Q: The target is an XRE family transcriptional regulator: MEKINNNLTSWDDHLDNKYGKQGTTTREKYEQEFEAFKIGVLIQEARKKQHLTQEQLAEKVGTTKNYISRIENNASDIRLSTLMRIISEGLGGHLKLSVDI

The starting antibody Fv, numbered sequentially along each chain, is: VH: QVQLVQSGAEVKKPGSSVKVSCKASGGTLYFYRVSWVRQAPGQGLEWMGWILPLRDTTNYAQKFQGRVIITADESSNTAYMELNSLKSEDTAVYYCAKGRGVIYIEPPGDQDGIRPIWGQGTMVTVSS VL: DIVLTQTPLSLPVSLGDQASISCRSSQSLLNSDGNTDLHWYLQKPGQSPKLLIYKVSNRFSGVPDRFSGSGSGTDFTLKISRVEAEDLGVYFCSQKGRGARLTFGAGTKLELK

Predicted structure:
């Protein structure tokens, strides 16, 4: 039996609905003012589950180990769009949001 | 893998309060509803409420409304349940549990997010 | 809040028997999205509950195929086709309703005759 995944939505869809698409004024303001949701901790957990080192993840996304370390420690200067790209390109995953928050 | 470790057993007098801690390791509680569930000796499970630290919101079962306070401390990655005005019928094992987060990363085929992770339980005995 | 009523509360069996446990809710558990958050757990003495069946009929990873769940609306059933010694313990149904509010059945003790 296929499960209906009605309580999940992608972060891209959520952000598009609330703040507009990438490149719009409202969306860019959100991206610049994004505060940490501790998404870096989620990235660390997913990396470790895949048995990847920080250096191996950095290689997959074309960055440095130090940059991955800053991301996993929730550095405040990291844009949300960057975090989502690392999740997709480095971990092969998607950031999900439950719609019944 | 996330693990939940609870504070130790307590013996309390009627009318007093108890505060049980639930510390997570191996992952954050921030994105997760942390539920508190108790089980009196020889009885079934009884949901008390949850906290979602991300929004600093709580939801309490009607039976415990007004007596229970559930909190979380992000810096220590710890949730707390405080039960006030204790009675002998509050003698039970108290569990914390977390389910799937409201925000999470989904690799294809991951079913572990469906299974709740339970703490080891904390025995609270209320006697005069 | 939704009340879950389990029957029987005690189920004596011999090893190899078929066992059937009922869970009835005070109101329909069918969500507007077509899902039903009715789950079954097994609890052994001194342990926390362990998930067996989620969303009515889905076996959790590692759960033997002798366990099956069925039902809809207000009536749900857990079946064990051939009881083994490791299956003894207390079985609970649970549900998650609006606002992620949880309730549990009182439990069914599966025990040897």
């Amino acid at each position: 039996m296929e499960k209906i995944n009605n309580n999940l939505t992608s972060w891209d869809d959520h952000l598009d609905n609330k703040y507009g698409k990438q490149g719009t004024t409202t969306r860019e303001k959100y991206e610049q003012e994004f505060e940490a949701f501790k998404i870096g901790v989620l990235i660390q957990e997913a990396r470790k589950k895949q048995h990847l080192t920080q250096e191996q993840l950095a290689e997959k996304v074309g960055t440095t180990k130090n940059y991955i370390s800053r991301i996993e420690n929730n550095a405040s200067d990291i844009r949300l769009s960057t975090l989502m790209r690392i999740i997709s390109e480095g971990l092969g995953g998607h950031l999900k949001l439950s719609v019944d928050i | 893998q996330v693990q939940l470790v609870q504070s130790g057993a307590e013996v309390k007098k009627p009318g007093s309060s108890v505060k049980v801690s639930c510390k997570a390791s191996g992952g954050t509680l921030y994105f997760y509803r942390v539920s508190w569930v108790r089980q009196a000796p020889g009885q079934g499970l009884e949901w008390m409420g949850w906290i979602l630290p991300l929004r600093d919101t709580t939801n309490y079962a009607q039976k415990f409304q007004g007596r229970v306070i559930i909190t979380a401390d992000e810096s220590s990655n710890t949730a707390y349940m405080e039960l006030n005005s204790l009675k002998s019928e509050d003698t039970a094992v108290y569990y914390c549990a977390k389910g799937r987060g409201v925000i999470y990363i989904e690799p294809p085929g991951d079913q572990d997010g469906i299974r709740p992770i339970w703490g080891q339980g904390t025995m609270v005995t209320v006697s005069s | 809040d939704i009340v879950l009523t389990q029957t029987p509360l005690s189920l004596p069996v011999s090893l190899g028997d078929q066992a059937s446990i009922s869970c009835r809710s005070s109101q329909s558990l069918l969500n507007s999205d077509g899902n039903t958050d009715l789950h079954w757990y097994l609890q052994k003495p001194g342990q926390s509950p362990k998930l067996l069946i989620y969303k009515v009929s889905n076996r959790f990873s590692g759960v033997p195929d002798r366990f099956s769940g069925s039902g809809s609306g207000t009536d749900f059933t857990l079946k064990i086709s051939r009881v083994e010694a490791e299956d003894l313990g207390v079985y609970f149904c649970s549900q998650k309703g609006r606002g992620a509010r949880l309730t549990f059945g009182a439990g069914t003790k599966l025990e040897l005759k």

A: All structures and binding outcomes here are predictions, with no experiments behind them.

Q: Judge the first round, VH Y30E/V102N: does predicted binding drop?

A: Yes, and no reliable pose emerges. In the template, the best design so far, VH Tyr30 lies against target Phe37 and Lys38, while VH Val102 touches target Ile101 and pairs backbones with Ser98. Both replacements are more polar and may weaken that packing.

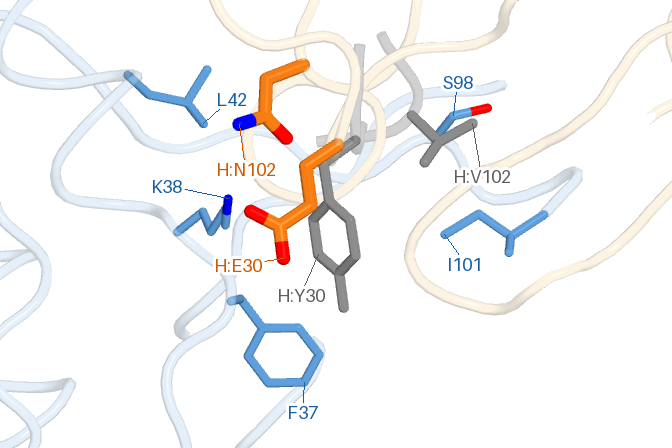
VH Y30E/V102N overlaid on the earlier pose near target Phe37, Lys38, Ser98 and Ile101, with old side chains gray, new ones orange and target residues blue. Dashes in these pictures mark polar contacts in a single prediction; the discussion ignores those that don't recur across predictions.

Q: After VH I103Y/I105N, is binding more or less avid?

A: Less avid, the prediction suggests, with the pose uncertain. In CDR-H3, VH Ile103 meets target Trp11 and Leu95, and VH Ile105 nestles among target Leu42, Ile43, Ala46 and Ile87. Such greasy surroundings probably offer polar groups few partners.

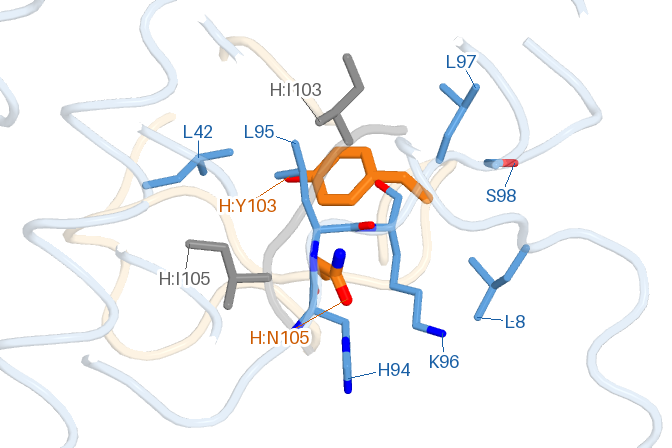
VH I103Y/I105N overlaid on the earlier pose near target Leu42, Leu95 and Leu97.

Q: What does VH F31Y/I103Y do to affinity?

A: It reduces predicted affinity and leaves no dependable pose. VH Phe31 originally covers target Phe37, Lys38, Ile39 and Leu42. Both mutations bring a hydroxyl to a largely nonpolar patch, and either could be responsible.

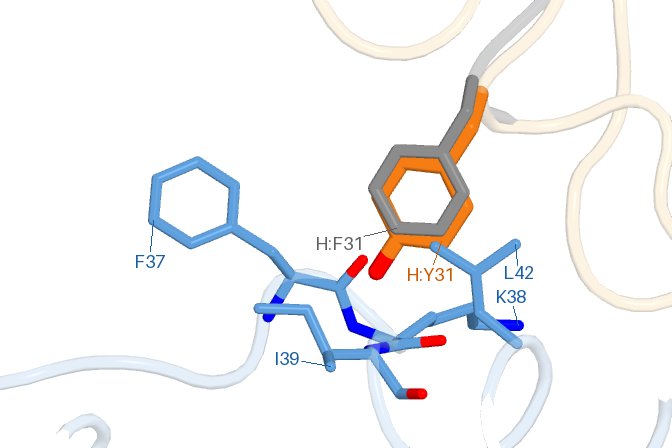
VH F31Y overlaid on the earlier pose near target Phe37, Lys38, Ile39 and Leu42.

Q: How does VH I103L alone rank against the template?

A: Below it in predicted binding. Leucine keeps the hydrophobicity but branches differently, which might disturb the fit against target Trp11 and Leu95 in this template. The pose is too uncertain to tell.

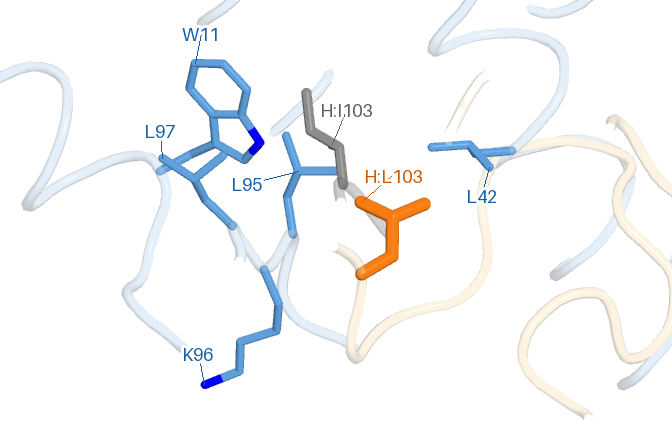
VH I103L overlaid on the earlier pose near target Trp11, Leu42 and Leu95.

Q: Does VH P107I improve complementarity?

A: Yes, predicted binding improves greatly, and this becomes the template. The proline has no lasting contact, whereas isoleucine reaches target Leu91. VH Ile103 also gains target Phe37 and Leu42, and VH Phe31 trades target Ile39 for Val41. Added nonpolar contact and a freer backbone may both help seat CDR-H3.

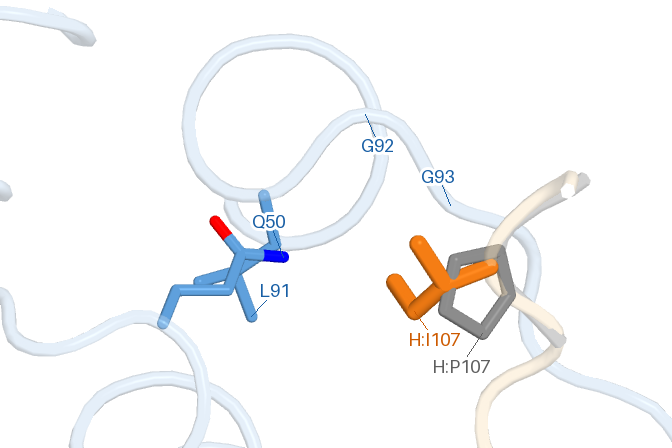
VH P107I beside target Gln50, Leu91, Gly92 and Gly93.

Q: Judge VH T57R with VL G99Y: does binding drop?

A: No, it climbs in the prediction, and both are carried forward. Unlike the threonine, VH Arg57 grazes target Ile101, while VL position 99 makes no sustained contact before or after. So little contact leaves the gain unexplained.

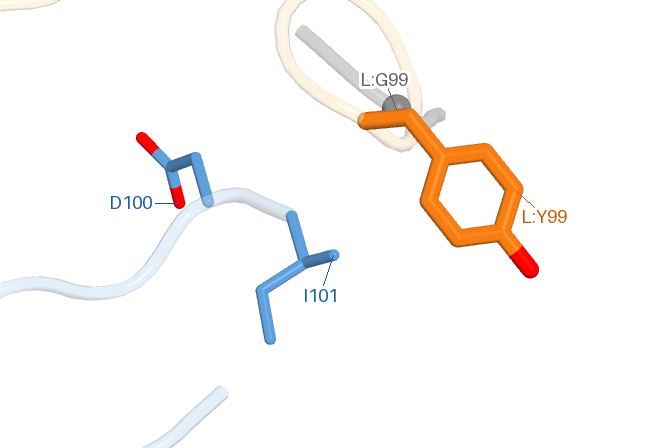
VL G99Y near target Asp100 and Ile101, with the old binder overlaid on the new pose.

Q: After VL A100G, is binding more or less avid?

A: Apparently neither; modelled binding is about the same, so the template stays. Both residues only brush target Asp100, suggesting the methyl group contributes little.

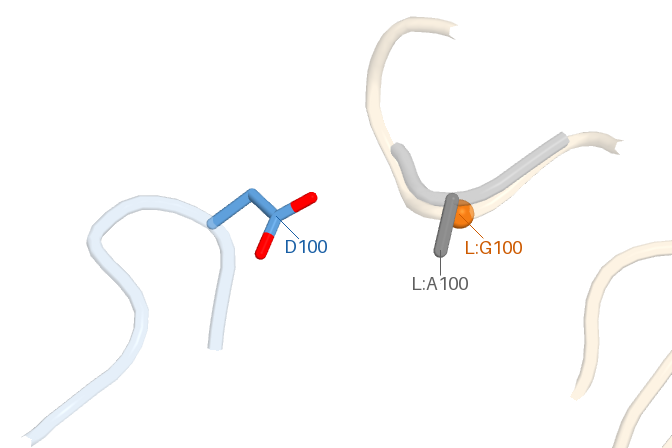
VL A100G near target Asp100, with the old binder overlaid on the new pose.

Q: What does VH I107N do to affinity?

A: It lowers predicted affinity. Asparagine replaces the packing against target Leu91 with hydrogen bonds to the backbone of Leu91 and Gly92. The pose moves, and VH Thr28 loses target Val41. The new bonds apparently fail to repay the lost nonpolar contact.

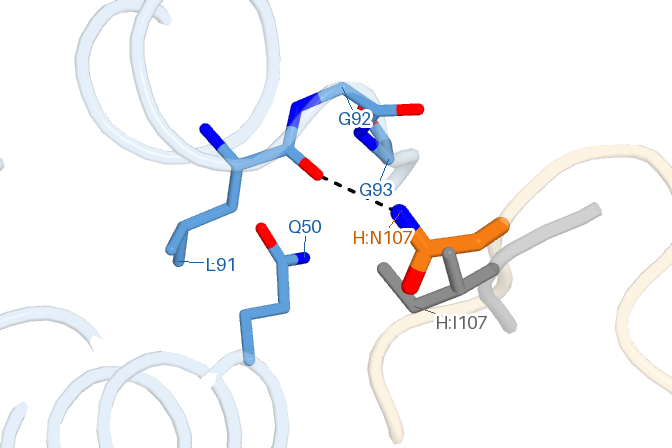
VH I107N beside target Gln50, Leu91 and Gly92.

Q: Where does VH I103L/G113P rank?

A: Above the template in predicted binding, so it takes over. VH Leu103 keeps the isoleucine's current partners, target Leu42, Leu95 and Leu97, but exchanges Trp11 for Phe37. VH Leu52 and Arg55 gain target Ile101. VH position 113 has no stable contact either way, though proline may stiffen the loop. Since I103L alone fared worse earlier, its effect may depend on the surrounding mutations, or the proline may supply the gain.

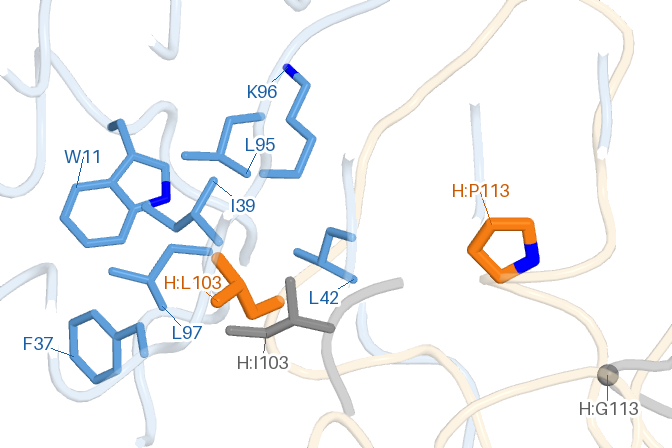
VH I103L/G113P with target Trp11, Phe37, Leu42, Leu95 and Leu97.

Q: Does VL L30V/N31D improve complementarity?

A: No, computed binding is essentially unchanged, and neither is kept. These CDR-L1 positions form no persistent target contacts before or after, which probably explains the tolerance.

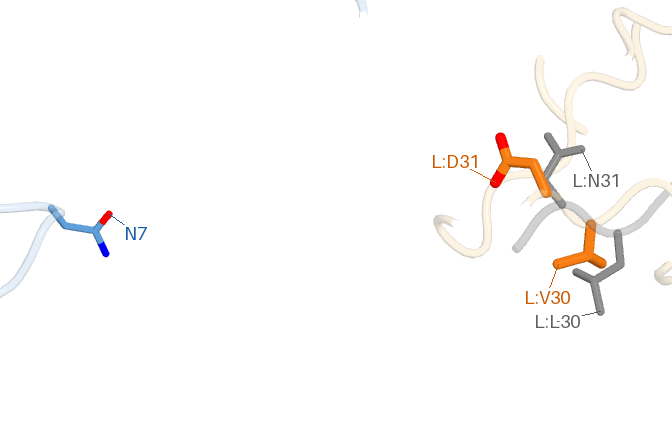
VL L30V/N31D with target Asn7.

Q: Judge VH I105M: does binding drop?

A: Yes, predicted binding falls sharply. Methionine retains target Leu42, Ile43 and Ile87, exchanging Gly93 for Ala46 and Leu91. But the binder shifts, separating VH Leu52 from target Ile101 and undoing VH Val102's packing against target Ser98. The pocket seems to prefer a compact, branched side chain, even though the longer one touches more residues.

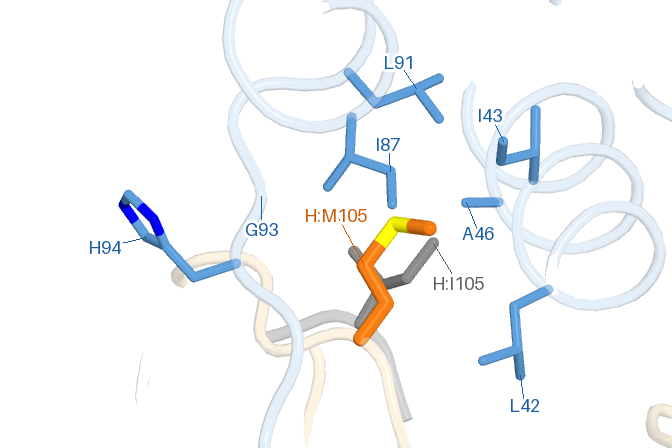
VH I105M among target Leu42, Ile43, Ala46, Ile87 and Leu91.

Q: After VH Y30E/R55W, is binding more or less avid?

A: Much less avid, by prediction. VH Glu30 forms a salt bridge with target Lys38 but gives up tyrosine's packing on Phe37 and Lys38 and its hydrogen bond to the Ala36 backbone. VH Trp55 still touches target Ile101, without arginine's hydrogen bond. The pose shifts, breaking the salt bridges from VH Glu74 to target Lys38 and VH Arg33 to target Asp100. The new charge pair may merely replace an existing one.

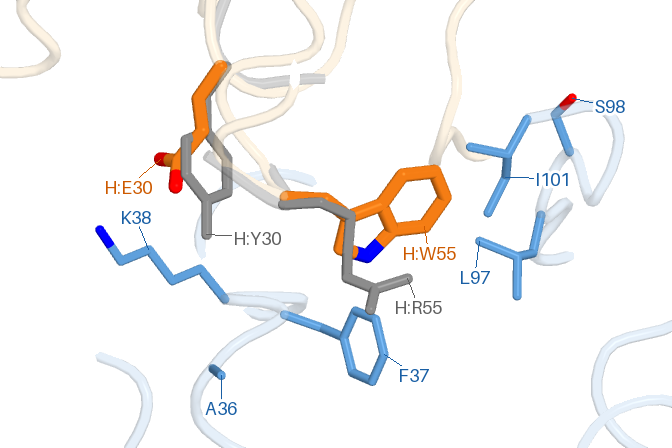
VH Y30E/R55W beside target Ala36, Phe37, Lys38 and Ile101.

Q: What does VH V102I/L103F do to affinity?

A: It reduces predicted affinity substantially. VH Ile102 preserves the backbone bond to target Ser98 and contact with Ile101, but VH Phe103 holds only target Leu95 and Leu97, losing Phe37 and Leu42. In the altered pose, VH Tyr30 loses target Ala36 and Lys38. Extra bulk at either position may unseat the loop.

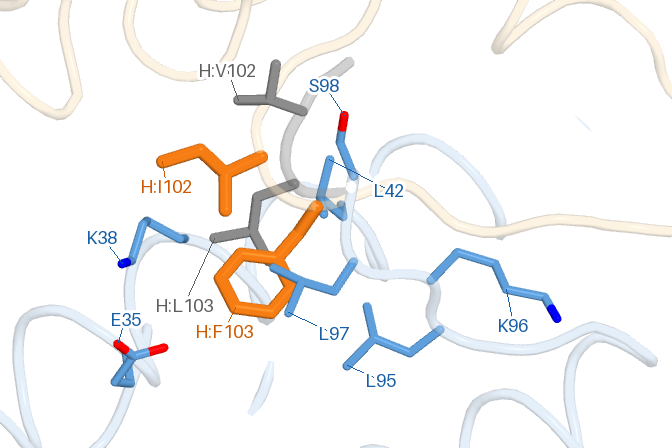
VH V102I/L103F near target Leu42, Leu95, Leu97 and Ser98, with the old binder overlaid on the new pose.

Q: How does VH F31Y/L103F rank?

A: Far below the template in predicted binding. Both new side chains lose target Leu42, although VH Phe103 adds target Tyr30 and Phe34. The binder moves, costing VH Tyr30 and Arg33 their hydrogen bonds to the target backbone. Every variant with an aromatic at VH 103 fares worse, suggesting a poor fit, though none isolates that mutation.

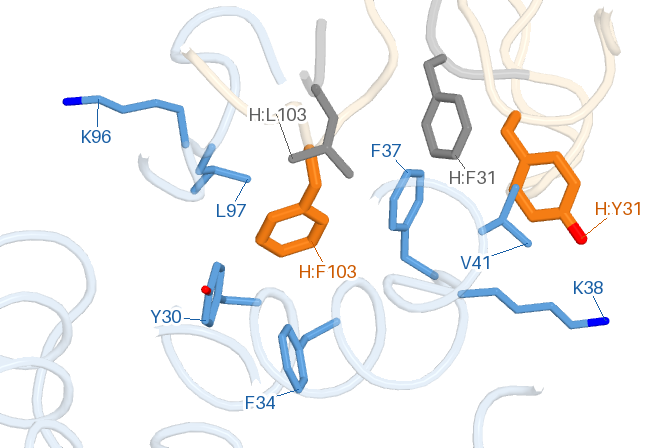
VH F31Y/L103F with target Tyr30, Phe34, Phe37, Lys38 and Val41.

Q: Does VH I107E improve complementarity?

A: No, predicted binding worsens greatly, with no trustworthy pose. In this template, VH Ile107 only skims target Ala46, Gln50, Leu91, Gly92 and Gly93. A carboxylate may be costly to shield from water there, consistent with asparagine's weaker showing.

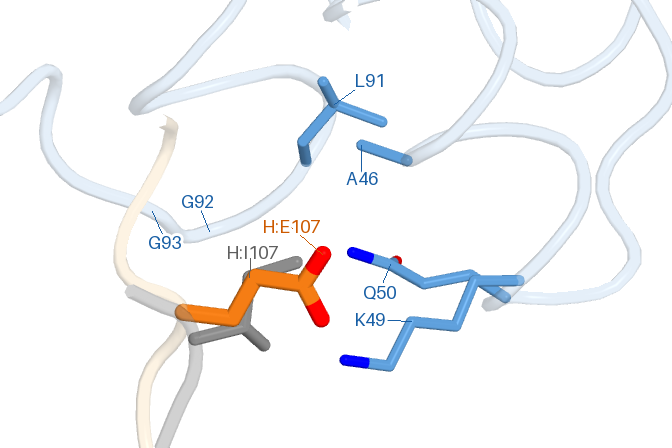
VH I107E near target Ala46, Gln50, Leu91, Gly92 and Gly93.

Q: Judge VH R55L: does binding drop?

A: Yes, it drops in the prediction. In CDR-H2, arginine both lies against target Ile101 and hydrogen-bonds to its backbone, while leucine hardly reaches it. VH Leu52 also loses target Ile101, and VH Arg33 its bond to the target Asp100 backbone. Arginine's length and polar tip probably help secure the target's tail.

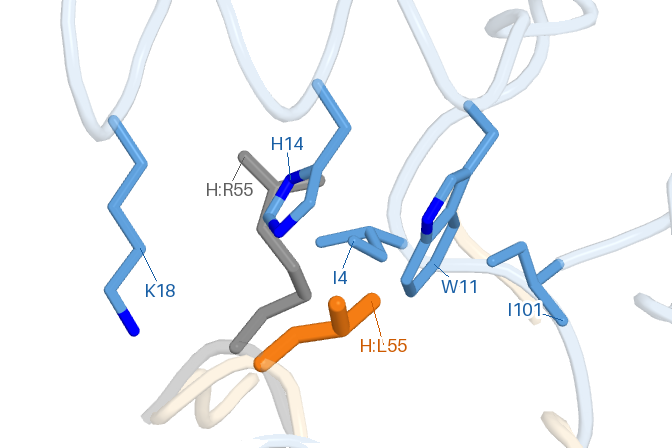
VH R55L near target Trp11 and Ile101, with the old binder overlaid on the new pose.

Q: After VH R33K with VL K96L, is binding more or less avid?

A: Apparently neither; predicted binding holds about level, and the template stays. Both salt bridges to target Asp100 disappear, along with VH Arg33's hydrogen bond, and the pose shifts. These links may contribute little, perhaps because water competes for the charges.

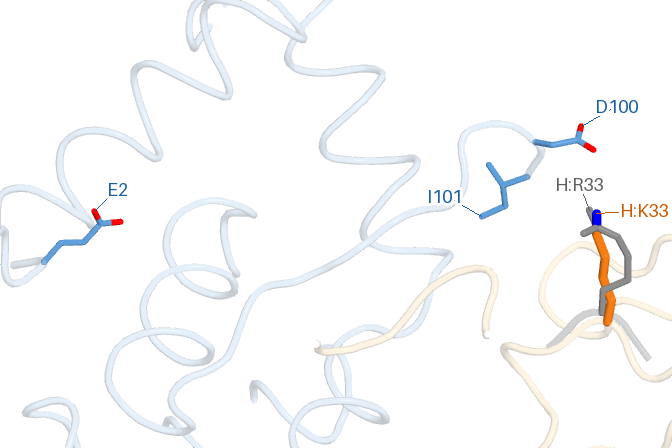
VH R33K near target Asp100 and Ile101.

Q: Which design is best overall?

A: The template from round nine, carrying VH T57R/I103L/P107I/G113P and VL G99Y. It is predicted to bind far better than the start, with a confidently modelled interface: VH: QVQLVQSGAEVKKPGSSVKVSCKASGGTLYFYRVSWVRQAPGQGLEWMGWILPLRDRTNYAQKFQGRVIITADESSNTAYMELNSLKSEDTAVYYCAKGRGVLYIEIPGDQDPIRPIWGQGTMVTVSS VL: DIVLTQTPLSLPVSLGDQASISCRSSQSLLNSDGNTDLHWYLQKPGQSPKLLIYKVSNRFSGVPDRFSGSGSGTDFTLKISRVEAEDLGVYFCSQKGRYARLTFGAGTKLELK

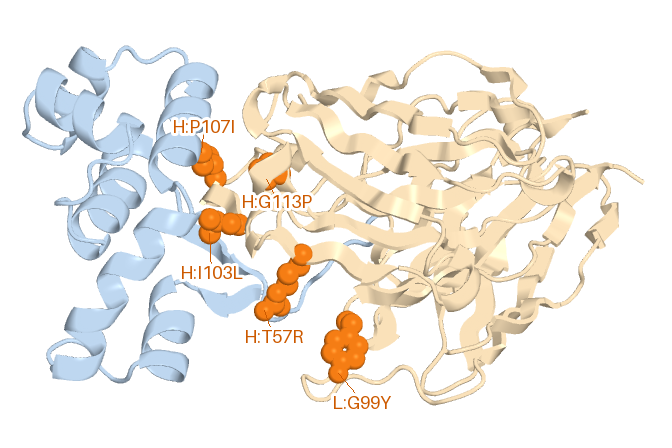
The final complex, with the target pale blue, the binder pale orange and side chains differing from the start as orange spheres.

Q: What does this target want from a binder?

A: The predictions favor a CDR-H3 that pairs backbones with the target's strand, through VH Val102, Tyr104 and Glu106 against target Ser98, Lys96 and His94, while setting aliphatic side chains into the adjoining hydrophobic surface. VH 103 suits leucine or isoleucine, depending on context. VH 105 favors isoleucine against target Leu42, Ile43 and Ile87, and isoleucine at VH 107, near target Leu91, gives the clearest gain.

Around that core, the best design keeps VH Tyr30 and Phe31 on the target helix spanning Phe37 to Leu42, and VH Arg55 at target Ile101. Salt bridges reach target Lys38, Lys49, Lys96 and Asp100, though those to Asp100 look dispensable.

The predictions disfavor asparagine or glutamate at VH 107, methionine at VH 105 and leucine at VH 55. Aromatics at VH 103, glutamate at VH 30 and tyrosine at VH 31 also look unfavorable, but appear only alongside other mutations. An added contact seems worth little when it displaces the rest of the interface.